# Shaping a nanobody against a nuclear transport factor 2 family protein

The target is a nuclear transport factor 2 family protein from Actinomycetota.

Target sequence: MNPRRLTYTSALERWDRDGIVDALSEDVVIHVAVHDGAMPGKDIARFLFGVLAEELGPMHVTDEIMEDHKAVVLFETSIGEHTAQGLNVMTLDPAGAITELTVFFRPLESLQRIADVIGARMAARFGPAPP

Starting nanobody, numbered sequentially along the chain: QVQLQESGGGLVQAGGSLRLSCAASGTGDNPNHIGWYRQAPGKERELVAGISTDKWEDYADSVKGRFTISRDNAKNTVYLQMNSLKPEDTAVYYCAVHYFAFIEHKKMKIYWGQGTQVTVSS

Predicted complex (target, then binder):
Amino acid sequence: MNPRRLTYTSALERWDRDGIVDALSEDVVIHVAVHDGAMPGKDIARFLFGVLAEELGPMHVTDEIMEDHKAVVLFETSIGEHTAQGLNVMTLDPAGAITELTVFFRPLESLQRIADVIGARMAARFGPAPP
Amino acid sequence: QVQLQESGGGLVQAGGSLRLSCAASGTGDNPNHIGWYRQAPGKERELVAGISTDKWEDYADSVKGRFTISRDNAKNTVYLQMNSLKPEDTAVYYCAVHYFAFIEHKKMKIYWGQGTQVTVSS
Repeated sequence: MNPRRLTYTSALERWDRDGIVDALSEDVVIHVAVHDGAMPGKDIARFLFGVLAEELGPMHVTDEIMEDHKAVVLFETSIGEHTAQGLNVMTLDPAGAITELTVFFRPLESLQRIADVIGARMAARFGPAPP
Repeated sequence: QVQLQESGGGLVQAGGSLRLSCAASGTGDNPNHIGWYRQAPGKERELVAGISTDKWEDYADSVKGRFTISRDNAKNTVYLQMNSLKPEDTAVYYCAVHYFAFIEHKKMKIYWGQGTQVTVSS
């Protein structure tokens, strides 16, 4: 078995932000694990994956499942001493670029810490500025 | 209304120490994150140190081992102890609280203090 691995998955496992962003379409929409809104565009994605690379521990991809225009990547990582399991559900365009990416994490304690830390960094960057 | 007031900034020689304080009021619910950010002239604002709801502390690499964040819940105050200060630590320092709640009015909300200047001379 010698499946073709997505360039996204290889970049993710190395925390290669430029490689991750290059695998996304210009019109990518990201659905984060902790917020019901969508995050459109590569500029937001670049910042998000930069923060993730800074805050999360080493990435270990455990599985990759590909079916036509869908892909699922399962992985393990950590935030501080808390281990986390996650998955990305992705929709691909005909050129193989990711147009939609949905993020899931478990268990609750790890998800909560990720939400606190990553959410604060996103809010500080994209939310209201200091008065 | 959430209100934050920073204090403790000033002029200090390289190698010296300062302790910043951030007095918070109107925070009602526990914030998801309380942090110190800094912005030097011509640079982007950056996280310096933060505390999450489970009290996990997060530090920028440039300050690890030199800065310590702490919280006094009884006084509703967050501190940043800054030791071994360097000229590159010169910046305006801001306290911020962040709420990540799935409530229409508090979705990914952040509140800032007015900032306090720290100047480290060589």

All structures and binding effects here are computed predictions, not measurements.

## CDR1 and CDR2 along the target helix

Round 1 tries N32G in the binder's CDR1, where N32 hydrogen-bonds to and rests against the target's D116. Engineered into the starting design, the swap is predicted to loosen binding sharply. G32 makes no lasting contact, and the binder's F100 trades the target's V34 and H35 for A115. Glycine has no side chain to offer D116, which probably explains much of the loss.

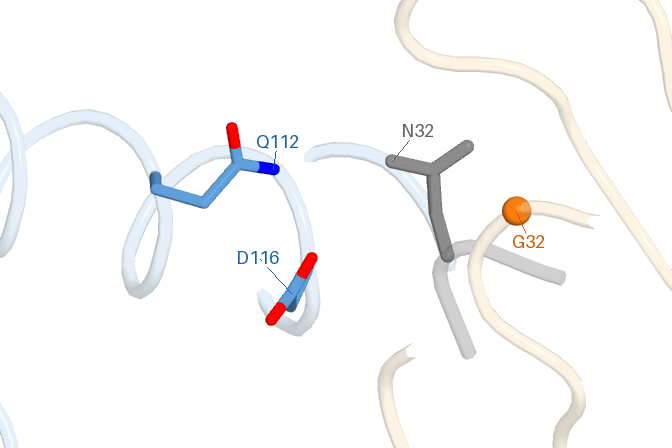
N32G near the target's Q112 and D116, with the old side chain in gray, the new one in orange and target residues in blue. Only one of the repeated predictions is pictured each time, with dashes for its possible hydrogen bonds; some don't hold up in repeat predictions, and the text doesn't count them.

Round 2 brings W56N to CDR2, where the tryptophan lies against the target's I79, G80, R113 and V117. Compared with the starting design, this binder shows a large loss of predicted affinity. It has no reliable placement, but a small polar amide seems a poor substitute for a broad ring on this partly greasy patch.

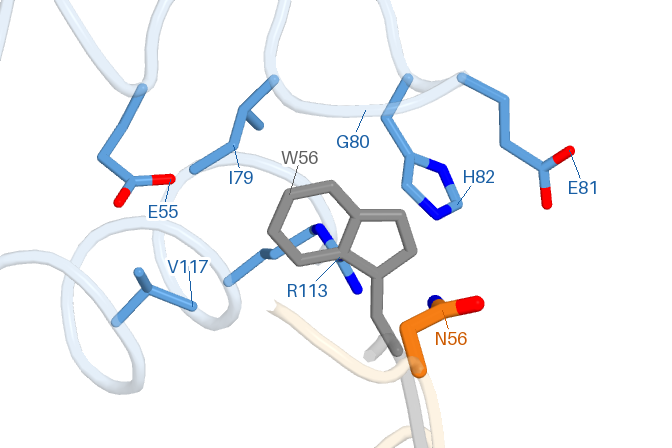
W56N with the target's I79, G80, R113 and V117.

Round 3 combines D54N, D58S and F102Y. In CDR2, D54 forms a salt bridge with the target's R113, and D58 sits near the similarly charged target residue E55; F102 in CDR3 has no stable contact. The variant will presumably bind far more weakly than the starting design. Its position is uncertain, and losing the salt bridge may outweigh any relief from repulsion.

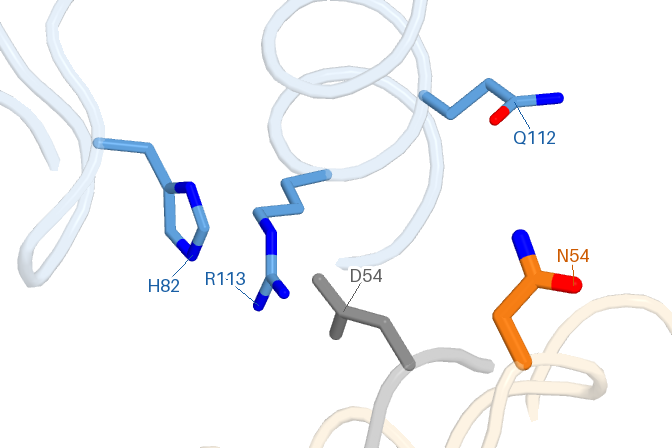
D54N beside the target's H82, Q112 and R113.

Round 4 makes one CDR2 swap, S52T, at a serine that leans on the target's D116. The predicted consequence for complex formation is a gain, and this design becomes the current lead. T52 still touches D116, while the binder's N32 stops nestling against that residue but keeps its hydrogen bond. Threonine retains the hydroxyl and adds a methyl that may fill space or steady the loop, though the contacts alone don't explain the gain.

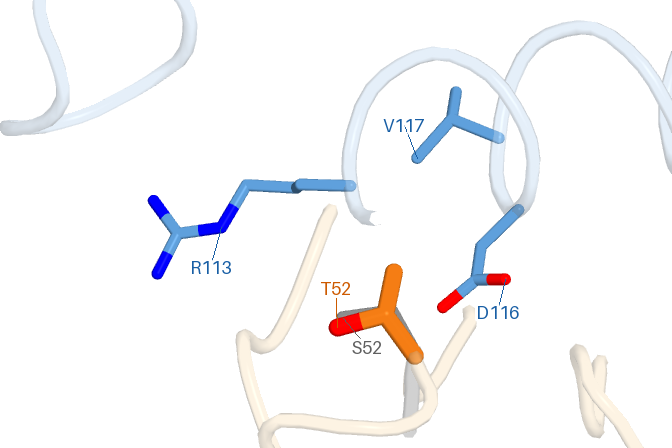
S52T with the target's R113, D116 and V117.

Round 5 tries W56Q, H98E and M108N. W56 covers the target's I79 patch. In CDR3, H98 lies on the target's G119 and A120 and hydrogen-bonds to the G119 backbone, while M108 meets G119 and A123. The binder bearing these swaps is modelled to engage much less tightly than the current lead. No dependable arrangement emerges; more polar side chains plausibly suit these largely nonpolar surfaces badly.

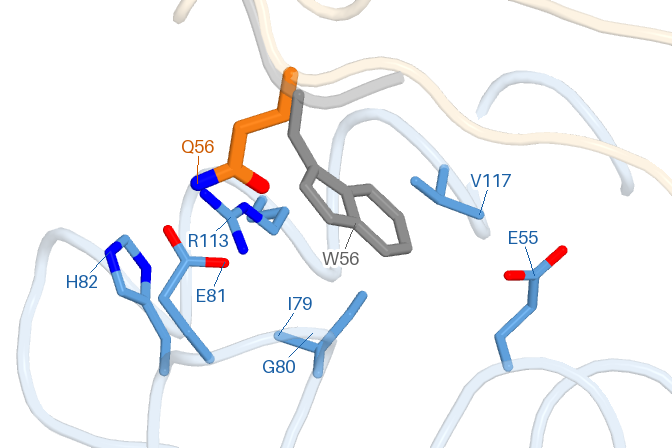
W56Q overlaid on the earlier pose, near the target's I79, G80, R113 and V117.

Round 6 tests H33W in CDR1, where the histidine sits against the target's D116 and A120. Built into the current lead, it greatly loosens predicted binding. The new contacts can't be trusted, but tryptophan may be too bulky so close to the helix.

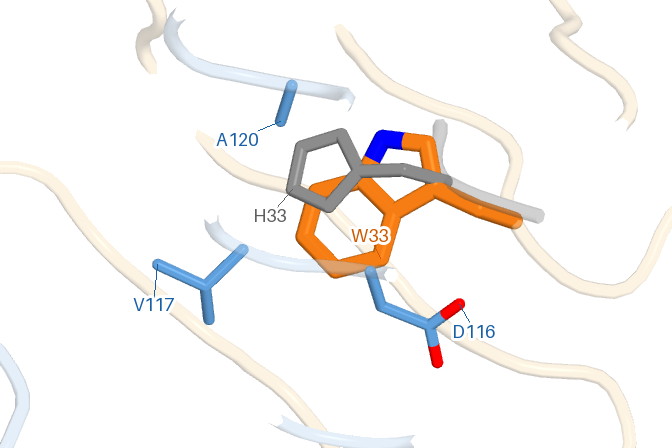
H33W with the target's D116, V117 and A120.

Round 7 makes the single swap D54V at the salt bridge to the target's R113. Next to the current lead, this binder shows a steep drop in computed affinity. Its placement is unresolved, but valine cannot pair with arginine, so the missing charge is a likely cause.

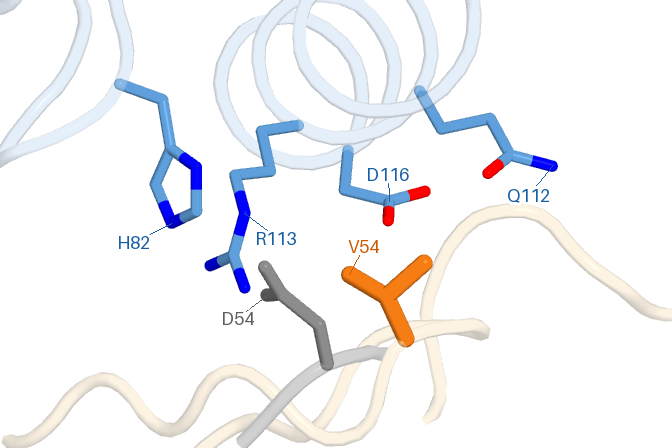
D54V near the target's Q112, R113 and D116.

Round 8 joins H33L, T53N and K106S. H33 touches the target's D116 and A120, T53 in CDR2 hydrogen-bonds to D116 through both backbone and side chain, and K106 in CDR3 only grazes the target's H35. The variant will presumably bind much more weakly than the current lead. It settles nowhere convincing, perhaps because the fit around D116 is disturbed.

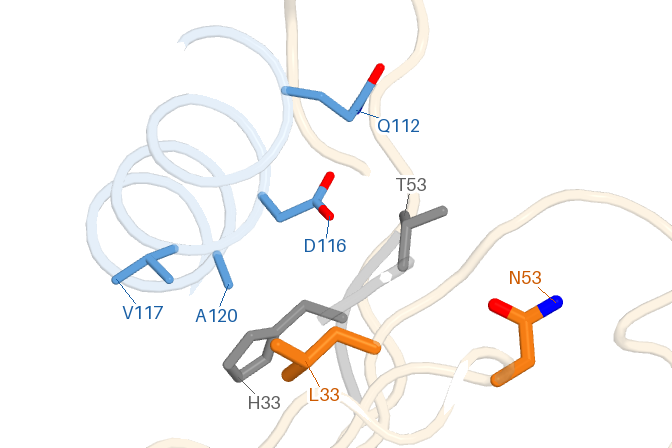
H33L and T53N overlaid on the earlier pose, with the target's D116, V117 and A120.

Round 9 applies D54V, W56R and M108V, changing the residues that meet the target's R113, I79 patch and G119/A123 surface. The expected effect on complex formation is a large loss. The geometry is uncertain, but D54V was already costly alone, and an arginine at 56 could also repel R113.

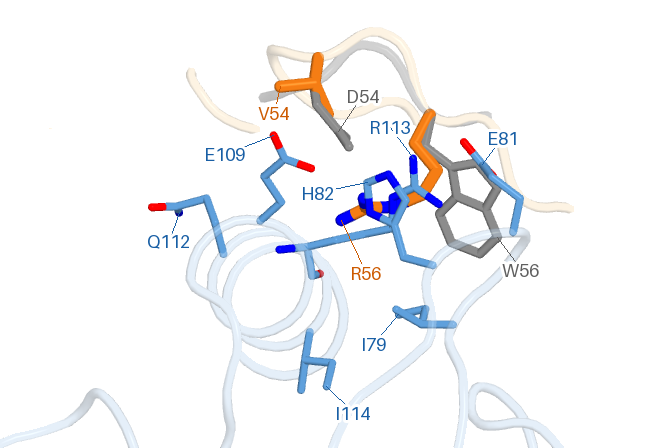
W56R and D54V overlaid on the earlier pose, near the target's I79, E81, H82 and R113.

Round 10 tries N32T, replacing an asparagine that hydrogen-bonds to the target's D116. The binder bearing it is predicted to engage less tightly than the current lead. T32 finds no steady partner. The binder's P31 picks up the target's Q112, but T52 and T53 both lose their hold on D116. As with glycine, the reach of the amide seems to be missed, and N32 may help position its CDR2 neighbors.

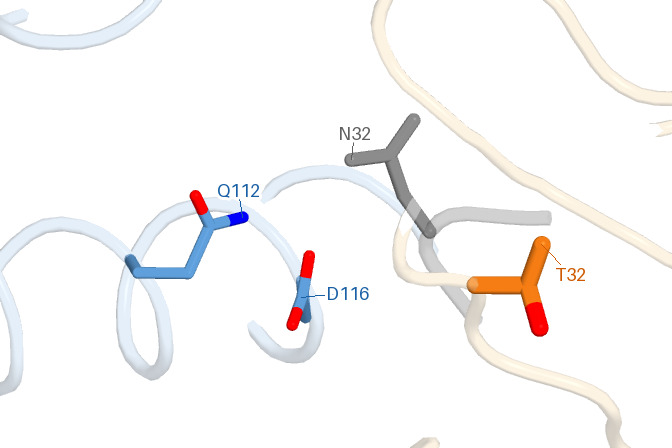
N32T with the target's Q112 and D116.

## CDR3 and its partners across the interface

Round 11 introduces H33F, W56L and F102Q. H33 rests on the target's D116 and A120, W56 covers the I79 patch, and F102 just brushes the target's V34. Engineered into the current lead, the trio is expected to loosen binding severely. No clear binding mode appears. Phenylalanine lacks histidine's polarity, and leucine covers less than tryptophan, so either might contribute.

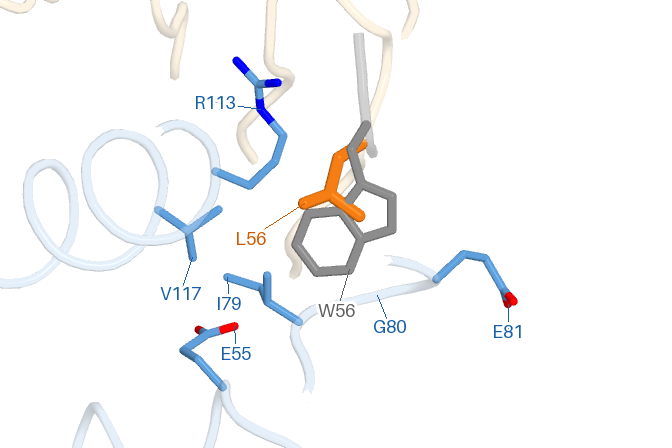
W56L with the target's I79, G80, R113 and V117.

Round 12 combines N32Y, D54W and F100N. The old residues respectively bond to the target's D116, pair with R113, and lie against V34 and H35. Relative to the current lead, this binder shows a heavy loss of modelled affinity. Its position is unreliable; trading small polar anchors for large rings is a plausible cause.

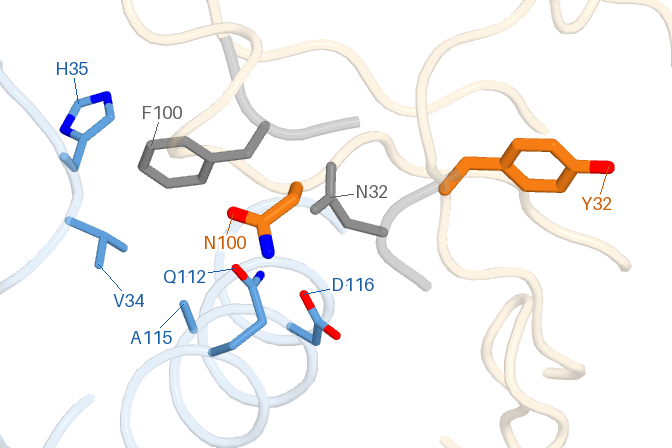
F100N and N32Y overlaid on the earlier pose, with the target's V34, H35 and D116.

Round 13 tests D58P, F100I and I110D. D58 is near the target's E55, F100 touches V34 and H35, and I110 in CDR3 sits on the target's A123 and A124. The variant will presumably bind far more weakly than the current lead. With no trustworthy structure, the suspects include a proline distorting the backbone and a charge placed against alanines.

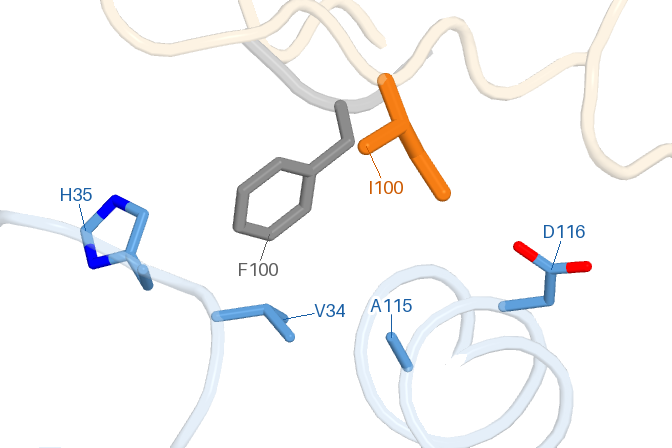
F100I overlaid on the earlier pose, near the target's V34, H35, A115 and D116.

Round 14 makes H33M, D54E and W56E, at the residues facing the target's D116 and A120, R113, and the I79 patch. The computed result for complex formation is a major loss. The complex is poorly defined. E54 keeps the negative charge, but that evidently isn't enough with the rings at 33 and 56 gone.

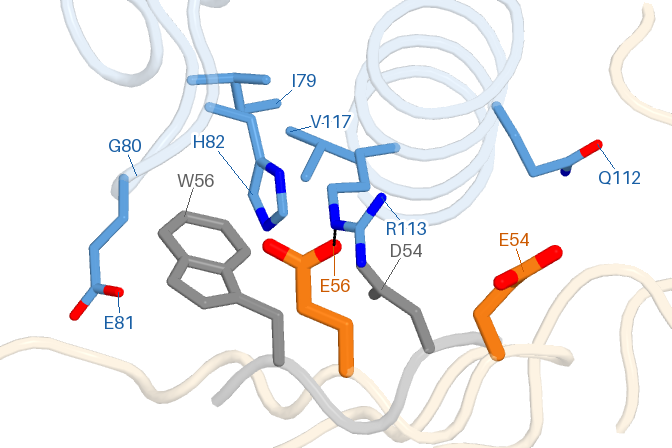
W56E and D54E with the target's I79, G80, R113 and V117.

Round 15 changes CDR3 with H98Y, F100A and F102G. H98 touches the target's G119 and A120 and bonds to the G119 backbone, F100 lies on V34 and H35, and F102 skims V34. The binder bearing these swaps is predicted to engage more tightly than the current lead, and takes its place. Y98 gives up the hydrogen bond but spans G119, A120 and A123, while A100 and G102 make no lasting contact. A larger ring may suit this flat stretch of helix, or the trimmed loop may settle more easily; no swap can be credited separately.

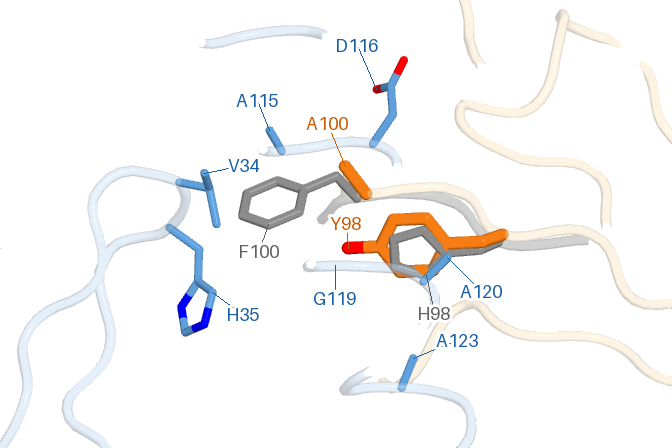
H98Y and F100A with the target's V34, H35, G119, A120 and A123.

Round 16 tries H33V, T53N and D54V, at residues that touch the target's D116 and A120, hydrogen-bond to D116, and pair with R113. Put into the current lead, they loosen predicted binding drastically. The pose is again doubtful, and the lost salt bridge could be reason enough.

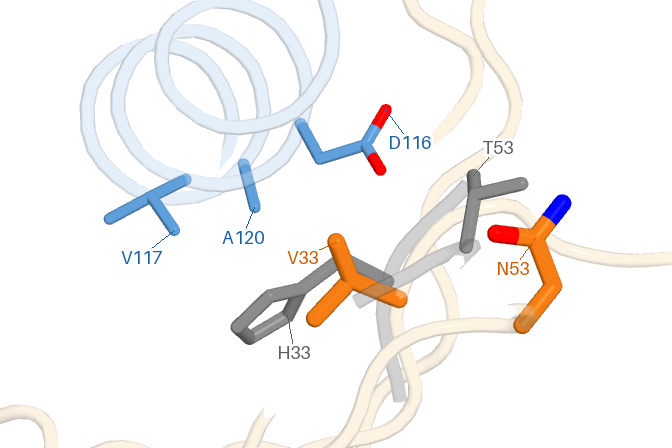
H33V and T53N overlaid on the earlier pose, with the target's D116, V117 and A120.

## The interface as a whole

The best design overall comes from round 15. It carries S52T, H98Y, F100A and F102G, and is predicted to bind far better than the start, with a confidently modelled interface.

Final sequence: QVQLQESGGGLVQAGGSLRLSCAASGTGDNPNHIGWYRQAPGKERELVAGITTDKWEDYADSVKGRFTISRDNAKNTVYLQMNSLKPEDTAVYYCAVYYAAGIEHKKMKIYWGQGTQVTVSS

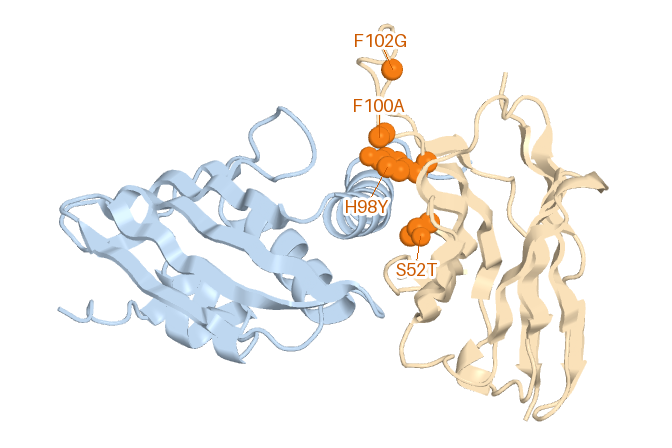
The final complex, with the target in pale blue, the binder in pale orange and the changed side chains as orange spheres.

The predictions favor a binder that follows the target's helix from R113 to A124. Around the target's D116, they favor compact polar side chains: N32 and T53 for hydrogen bonds, with H33 and T52 alongside. The target's R113 calls for the negative charge of the binder's D54, and the I79/G80/V117 patch for the broad ring of W56.

Farther along, the target's glycine and alanines suit ring or nonpolar side chains such as the binder's Y98 and I110. Framework residues Y37, R45, L47, Y94 and W112, never varied here, cover the target's R121, A124 and P128–P130 loop. Large rings at binder positions 100 and 102 appear dispensable, at least alongside Y98.

The predictions argue against losing the amide at 32, enlarging 33, removing the charge at 54 or shrinking 56. Placing charges against the alanine-rich surface also looks unpromising, though that was only tried in combination with other swaps.